# Designing a minibinder against SlyA

An arginine projects from a helix in the middle of this site on SlyA, a transcriptional regulator from Paenibacillus. A hydrophobic patch lies to one side of it, and a polar stretch with acidic residues lies to the other. The starting design was a 93-residue minibinder that laid its second helix across the site, with its first helix reaching the hydrophobic patch.

Target sequence: MTKQAPPRSILDGSAGFLMGATYRKISQLFLQRLKPYDITPEQWLVLYCVHEHNGMIQKDIAAKSSKDKPTTTRILDMLESKGFVTKQPGLSDRRSFVVHATDKGKALIAATEAIERKAVEDATAGINAEEYELLIGLLHRIGDNIDRLNDKE

Starting binder sequence: SRQDADFALIVSYLEGVMAKIAALEAELAAVQAELASGKSPKSPKELKYEIGVLQELIDNGKADANDLLVLMKRVAKGNPAMEAEYREYKAQQ

Backbone model:
Amino acid sequence: MTKQAPPRSILDGSAGFLMGATYRKISQLFLQRLKPYDITPEQWLVLYCVHEHNGMIQKDIAAKSSKDKPTTTRILDMLESKGFVTKQPGLSDRRSFVVHATDKGKALIAATEAIERKAVEDATAGINAEEYELLIGLLHRIGDNIDRLNDKE
Amino acid sequence: SRQDADFALIVSYLEGVMAKIAALEAELAAVQAELASGKSPKSPKELKYEIGVLQELIDNGKADANDLLVLMKRVAKGNPAMEAEYREYKAQQ
Repeated sequence: MTKQAPPRSILDGSAGFLMGATYRKISQLFLQRLKPYDITPEQWLVLYCVHEHNGMIQKDIAAKSSKDKPTTTRILDMLESKGFVTKQPGLSDRRSFVVHATDKGKALIAATEAIERKAVEDATAGINAEEYELLIGLLHRIGDNIDRLNDKE
Repeated sequence: SRQDADFALIVSYLEGVMAKIAALEAELAAVQAELASGKSPKSPKELKYEIGVLQELIDNGKADANDLLVLMKRVAKGNPAMEAEYREYKAQQ
């Protein structure tokens, strides 16, 4: 005879809270492992985005990385000061900056991609392939729902 | 009541997060002053790295606090005393 599990607390049963909290735990693990490379996880994410989408304008980087514009500006300024990116005025809109990864920035991503990959693998240890694909699908469905709501404004 | 238990749990976590943010903000200010002084045994590069780390930890704490405030608002709905407490905590955000 199986007893019914007790109800979850508000914190343990909120998908929104759990998604945010879990992301930040994974980010903290990545932060610890990035310490030798003098880059933080959010800086790394923005640099990775620039590396994958070279020549992107600054506002598109904010959108692609899911960050607000002031946060993106602060991160890009830090990356530029470290020599990982350069900013140039856009040809069609000189008030927009086009961002490029430098050779130093590209080398940093090459040196650290495996660390990011391993951090995610460690965080998902014990989750089999079927469960992992379900998780990914559910996260995409949630994101798509939000995108549709934002389009209806 | 369940509403009372849930609200108390959220308040407990939120106060812990707010205390952590305050400590991190104090540390950030100290490292920024150290950088500005030019007299640190740490290099400017090391201090700028520490500033970046502290800023991200603060941003993460603020995101945690905001998530808890969202839950607090939902749990407080219909209870005027809890709604008043929610407004006080939100004003501190």

All structures here were computer models, and every binding outcome was predicted from them rather than measured.

## Round 1: E56D/N60H

The binder's Glu56 hydrogen-bonded to target Thr40 and the backbone of Glu42 and Gln43, while its Asn60 rested against target Arg24. The E56D/N60H variant's affinity was estimated to be higher than that of the starting design, and both swaps were kept.

Asp56 retained the bonds to Thr40 and the Glu42 backbone, but not the one to Gln43. His60 stayed against Arg24 and added a hydrogen bond to Glu42. Binder Gln55 also gained a hydrogen bond to target Arg74, and binder Lys45 reached target Asp38. The new bonds may have helped, though neither swap could be credited alone.

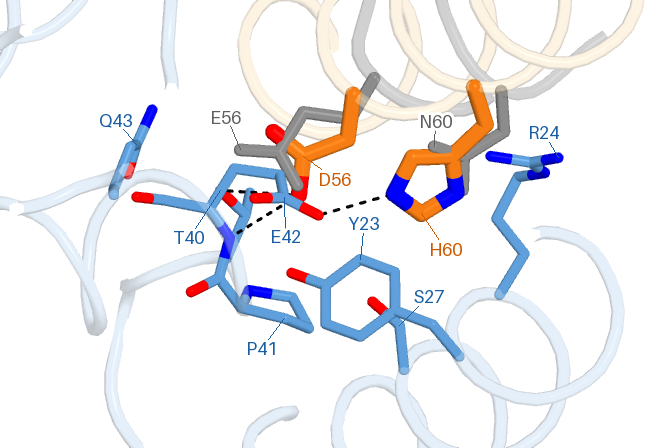
E56D/N60H near target Arg24, Thr40, Glu42 and Gln43, with old side chains in gray, new ones in orange and target residues in blue. The close-ups each come from a single predicted structure, whose polar contacts are dashed; the description keeps to bonds found in a majority of the models.

## Round 2: H60D

Binder His60 lay against target Arg24 and hydrogen-bonded to Glu42. All told, the H60D variant was predicted to bind more weakly than the best design so far, so histidine stayed.

Asp60 still touched Arg24, but it lost the hydrogen bond and put a negative charge near Glu42. That repulsion probably outweighed any attraction to the arginine.

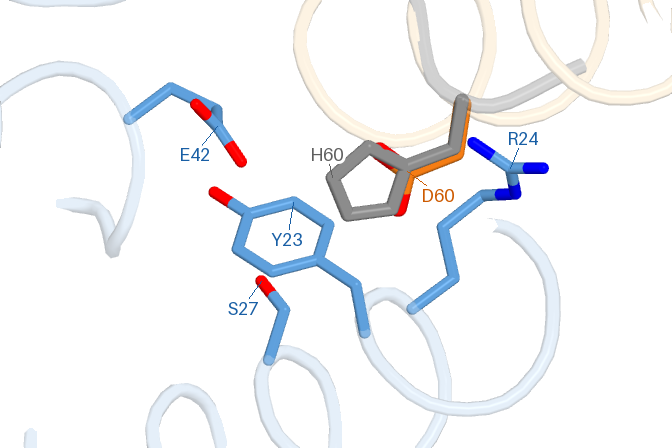
H60D with target Tyr23, Arg24, Ser27 and Glu42.

## Round 3: Y13R/Q55Y

Tyr13, on the binder's first helix, contacted target Leu11, and Gln55, on the second, hydrogen-bonded to target Arg74. With Y13R/Q55Y, predicted binding moved upward, and the variant became the best design so far.

Arg13 kept the Leu11 contact, and Tyr55 lay against Arg74 without the hydrogen bond. An aromatic ring can pair well with arginine's flat, charged end, which might explain the gain, but the two swaps were not tested separately.

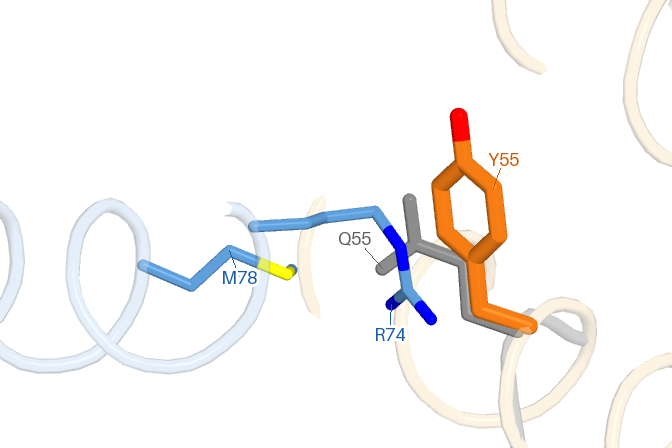
Q55Y with target Arg74 and Met78.

## Round 4: Y49W

Tyr49, on the binder's second helix, rested against target Asp38. The Y49W variant's affinity was estimated to be far lower than that of the best design so far, and the swap was dropped.

The model could not place this variant reliably, so its contacts were unknown. The larger tryptophan ring may not have fitted beside the target's loop.

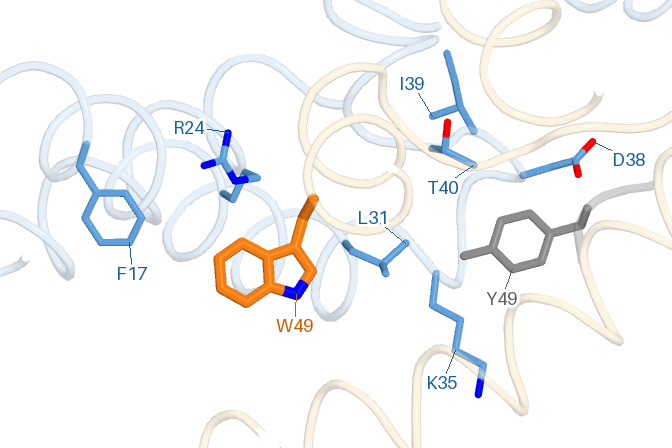
Y49W laid onto the earlier design's pose, near target Lys35, Asp38, Ile39 and Thr40.

## Round 5: V53I/D59P

Binder Val53 touched target Leu31, and binder Asp59 formed a salt bridge with target Arg74. Overall, V53I/D59P was expected to bind much more weakly, and it was set aside.

Ile53 still reached Leu31, whereas Pro59 made no lasting contact. Proline removed the salt bridge and tends to distort a helix, making it the likelier cause, although the isoleucine could have contributed.

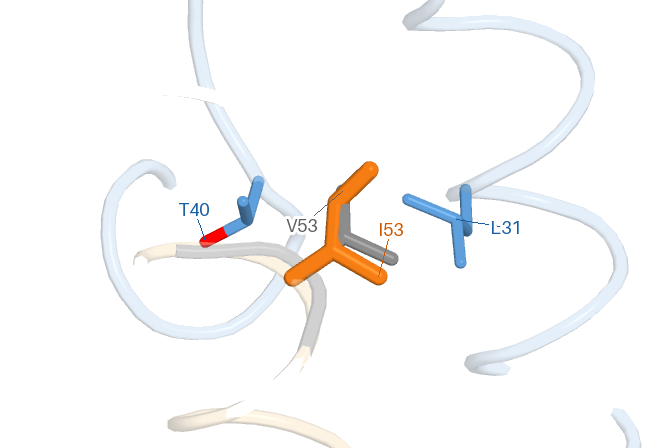
V53I with target Leu31 and Thr40.

## Round 6: Y55N/D56L

Binder Tyr55 lay against target Arg74. Binder Asp56 hydrogen-bonded to target Thr40 and the Glu42 backbone, despite sitting near Glu42's like charge. Predicted binding fell sharply with Y55N/D56L, and neither swap was kept.

Asn55 lost touch with the target. Leu56 contacted target Leu31, Pro41 and Glu42 but could form no side-chain hydrogen bonds, and binder His60 switched its bond from Glu42 to target Gln28. The added hydrophobic contact apparently did not make up for losses at both positions.

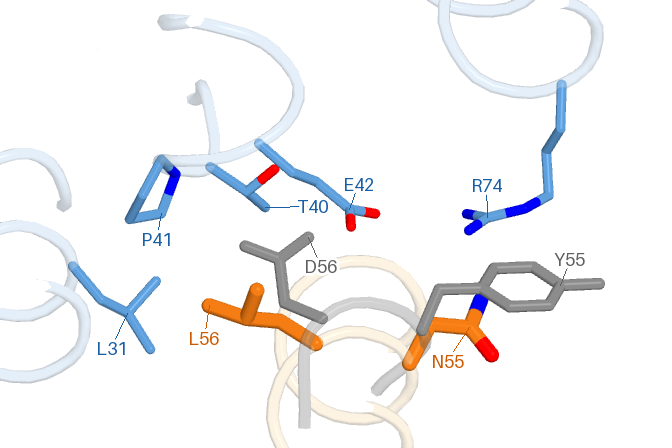
Y55N/D56L with target Leu31, Thr40, Pro41, Glu42 and Arg74.

## Round 7: G52L

Gly52, on the binder's second helix, just grazed target Thr40, Gln43 and Met78. The estimated affinity of G52L was far below that of the best design so far, so glycine stayed.

No dependable pose emerged. The helix probably passed too close to the target here to leave room for leucine.

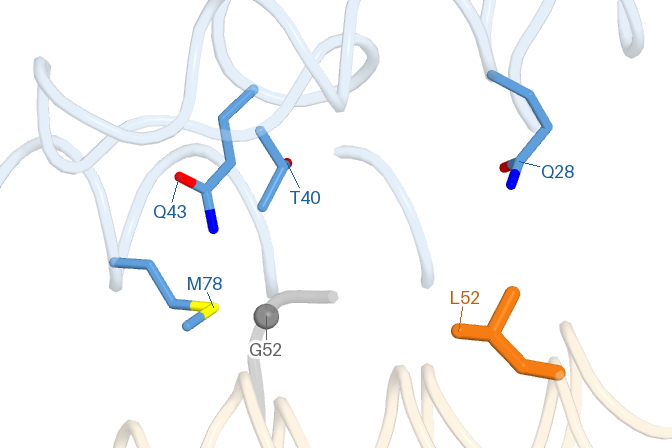
G52L laid onto the earlier design's pose, near target Thr40, Gln43 and Met78.

## Round 8: Y49H/Y55F

The binder's Tyr49 and Tyr55 contacted target Asp38 and Arg74, respectively. Taken together, Y49H/Y55F was predicted to bind far more weakly, and both tyrosines were retained.

The variant's placement was too uncertain to read contacts from. Both swaps kept a ring and removed a hydroxyl, but neither tyrosine had shown a hydrogen bond, so the earlier contacts did not explain the drop.

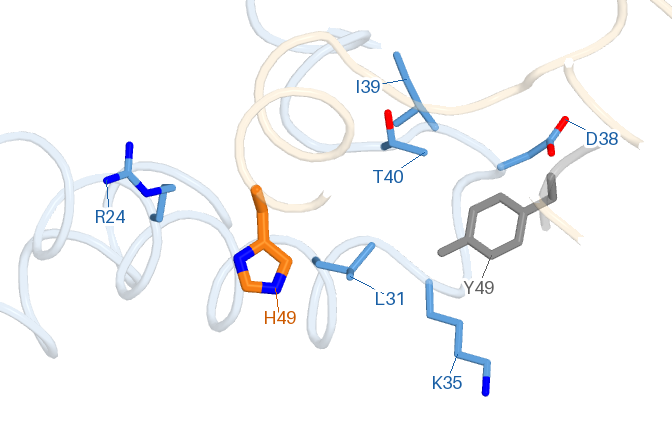
Y49H laid onto the earlier design's pose, near target Lys35, Asp38, Ile39 and Thr40.

## Round 9: R13F

Arg13, on the binder's first helix, touched target Leu11. With R13F, computed binding went down, and the swap was discarded.

Phe13 also touched Leu11, while binder Tyr55 gained a contact with target Met78 and binder His60 packed less closely against target Glu42. These small shifts gave no clear reason for the result.

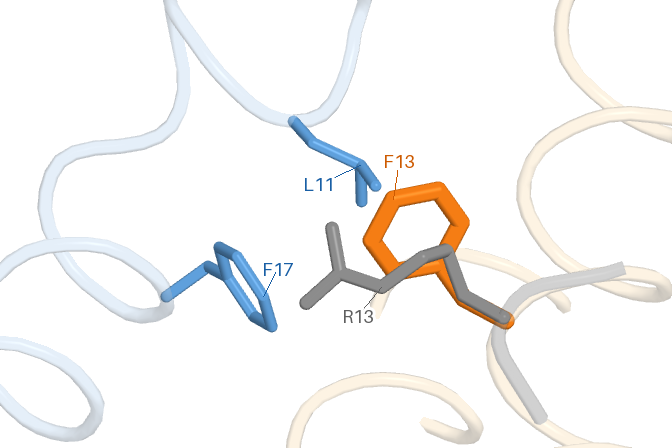
R13F with target Leu11 and Phe17.

## Round 10: R13N/K48N

Binder Arg13 contacted target Leu11, and binder Lys48 only brushed target Met78. The R13N/K48N variant's affinity was estimated to be close to that of the best design so far, which remained in place.

Each asparagine made much the same contact as the residue it replaced. Unless the effects cancelled, neither positive charge seemed to be needed.

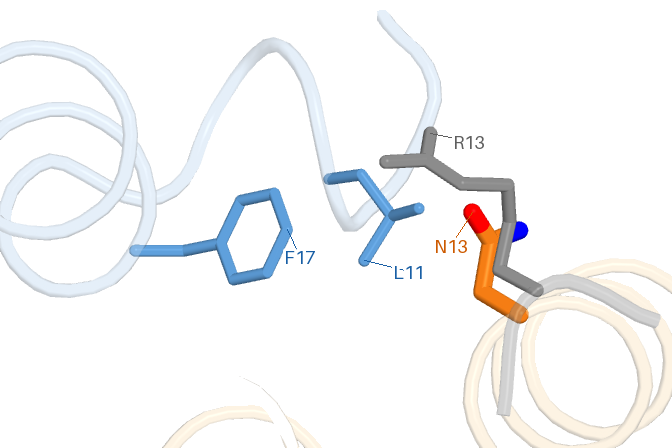
R13N with target Leu11 and Phe17.

## Round 11: L9K/G52E

Leu9, on the binder's first helix, packed against target Leu11, and binder Gly52 lay near target Thr40, Gln43 and Met78. All told, L9K/G52E was predicted to bind much more weakly, and it was not carried forward.

The model found no trustworthy arrangement for the complex. Crowding at position 52 would agree with round 7, but putting a charged lysine beside Leu11 could also have been costly.

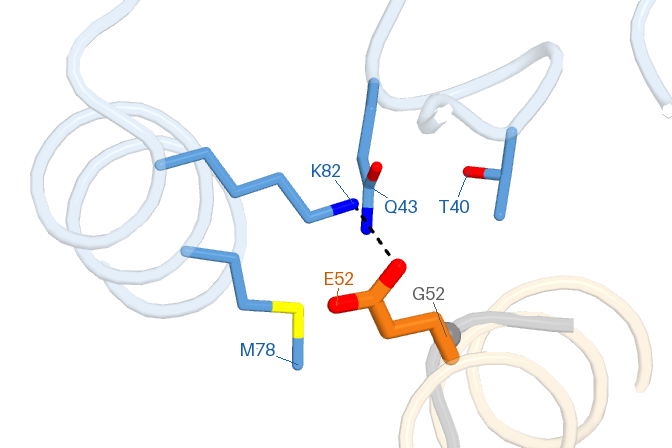
G52E with target Thr40, Gln43, Met78 and Lys82.

## Round 12: D67Y/L71F

Binder Asp67 formed a salt bridge with target Arg24, and binder Leu71 sat against target Ile10, Ser14 and Phe17. Predicted binding declined with D67Y/L71F, and both swaps were dropped.

Tyr67 contacted target Gly16 and Phe17 and hydrogen-bonded to the Phe17 backbone, but the salt bridge was gone. Phe71 traded Phe17 for target Leu11, and binder Val75 lost target Ile10. The rings' new contacts seemed to be worth less than those they displaced.

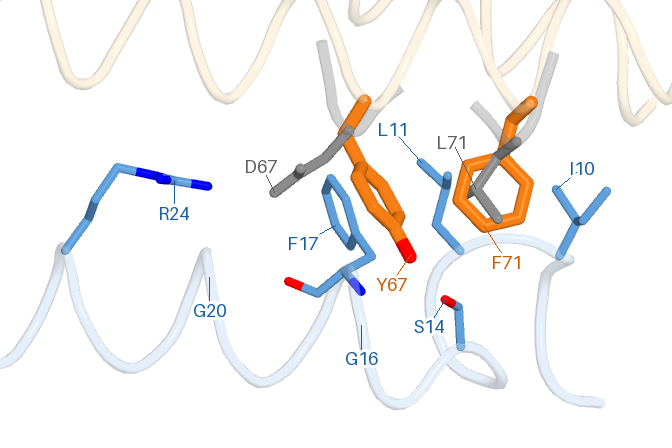
D67Y/L71F with target Ile10, Leu11, Ser14, Gly16, Phe17 and Arg24.

## Round 13: R2M/Y49I

Arg2, at the start of the binder's first helix, touched target Pro7 and hydrogen-bonded to the Arg8 backbone. Binder Tyr49 rested against target Asp38. The R2M/Y49I variant's estimated affinity was lower than that of the best design so far, and it was set aside.

Met2 made no persistent contact, Ile49 scarcely reached Asp38, and binder Lys45 lost Asp38 too. A looser hold at either place could account for the decline.

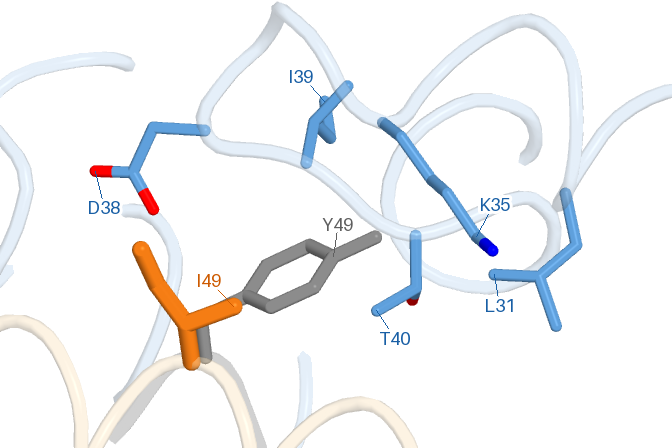
Y49I with target Lys35, Asp38, Ile39 and Thr40.

## Round 14: D67H/L71F

Binder Asp67 was still paired with target Arg24, and binder Leu71 still covered target Ile10, Ser14 and Phe17. On balance, D67H/L71F was expected to bind more weakly, so neither swap was adopted.

His67 touched target Gly16 and Phe17 without a salt bridge. This time Phe71 kept Phe17 while adding target Leu11, though binder Val75 again lost Ile10. As in round 12, the missing charge pair was a plausible cause that could not be separated from L71F.

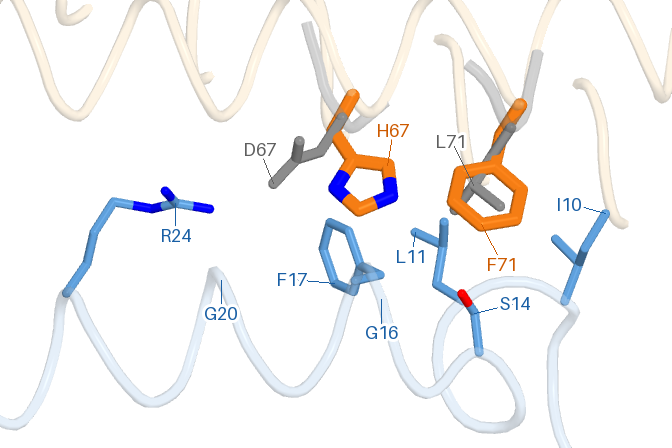
D67H/L71F with target Ile10, Leu11, Ser14, Gly16, Phe17 and Arg24.

## Round 15: D67L

Binder Asp67, the salt-bridge partner of target Arg24, was swapped alone. Computed binding moved downward with D67L, and aspartate stayed.

Leu67 touched only target Gly16, and binder Leu71 slipped off target Phe17. Every replacement at position 67 had broken the salt bridge and accompanied weaker predicted binding, suggesting that the negative charge mattered here.

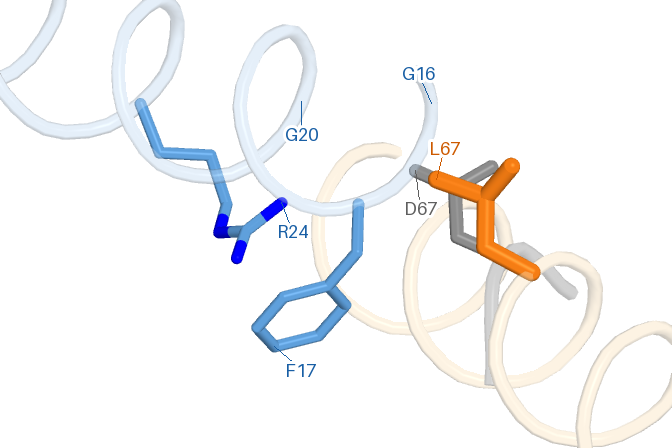
D67L with target Gly16, Phe17, Gly20 and Arg24.

## Round 16: D64E

Asp64, on the binder's second helix, packed against target Arg24 and formed another salt bridge with it. The D64E variant's affinity was estimated to be higher than that of the best design so far, and the swap was kept.

Glu64 only grazed target Phe17 and Arg24, while binder Asp67 kept its own salt bridge. The contacts did not explain the gain. Glutamate favors helices more than aspartate does, so it may have steadied the binder while preserving the charge.

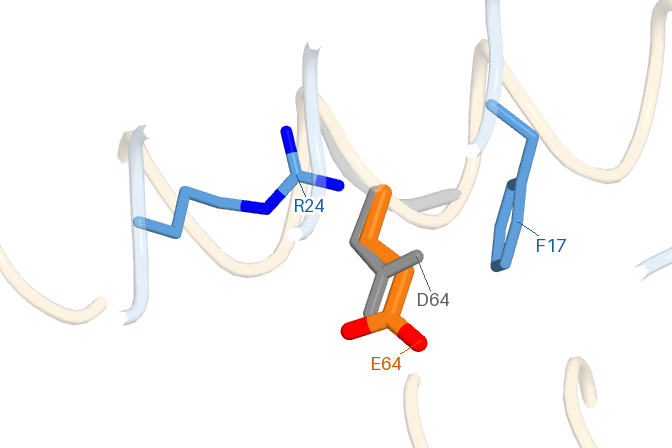
D64E with target Phe17 and Arg24.

## Round 17: P41K/L57K

Pro41, in a binder loop, had no regular contact with the target, and binder Leu57 only skimmed target Gln28. All told, P41K/L57K was predicted to bind about as well as the best design so far, and it was not adopted.

Neither lysine settled against the target, which suggested that both positions were peripheral.

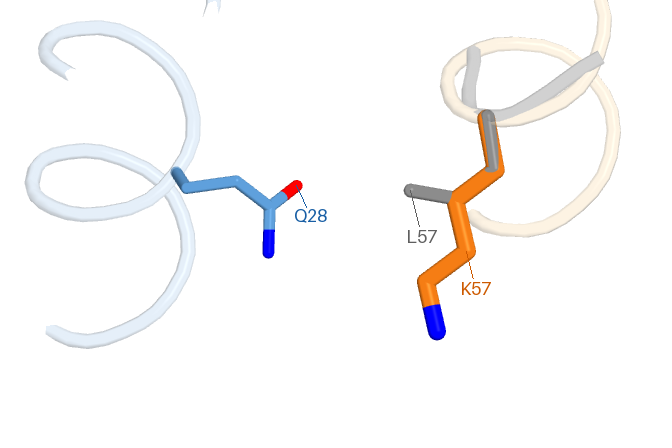
L57K with target Gln28.

## The final design and what SlyA wants

The best design overall came from round 16 and carried Y13R/Q55Y/E56D/N60H/D64E. Its predicted binding was far stronger than that of the starting design, and its interface was modelled with confidence.

Final binder sequence: SRQDADFALIVSRLEGVMAKIAALEAELAAVQAELASGKSPKSPKELKYEIGVLYDLIDHGKAEANDLLVLMKRVAKGNPAMEAEYREYKAQQ

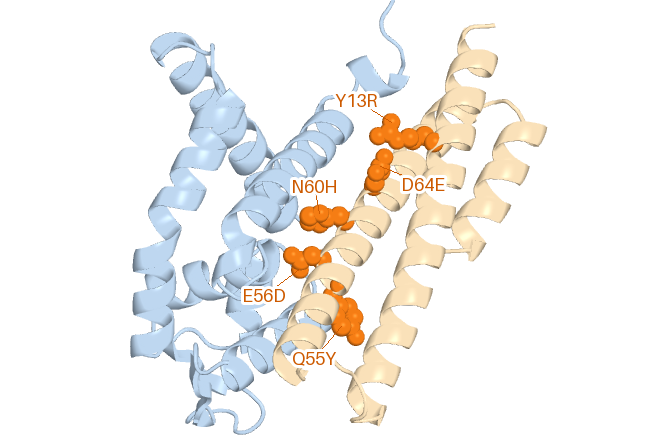
The whole final complex, with the target in pale blue, the binder in pale orange and side chains that differ from the start as orange spheres.

The predictions favored a second helix that matched the target's polar groups. Binder position 67 did best with aspartate facing target Arg24, while position 64 preferred glutamate to aspartate even without a salt bridge. At the target's Thr40 and Glu42, the favored pairing was a hydrogen-bond acceptor at binder position 56 and histidine at 60. Target Arg74 was met by binder Tyr55 and Asp59, although the evidence for each came from paired swaps.

The models also favored keeping binder Gly52 where the helix passed close to the target, and Tyr49 beside target Asp38. Binder Leu9, Ile10, Leu68, Leu71 and Val75 covered the target's Ile10, Leu11 and Phe17 patch, and binder Val53 met target Leu31. These aliphatic contacts persisted in the final design, but none was tested alone. Binder positions 41, 48 and 57 appeared tolerant, and position 13 accepted polar side chains better than phenylalanine.

The predictions argued against bulk at binder position 52, tryptophan at 49, an acid at 60, proline within the contact helix, and trading the aspartates at 56 or 67 for extra hydrophobic contact.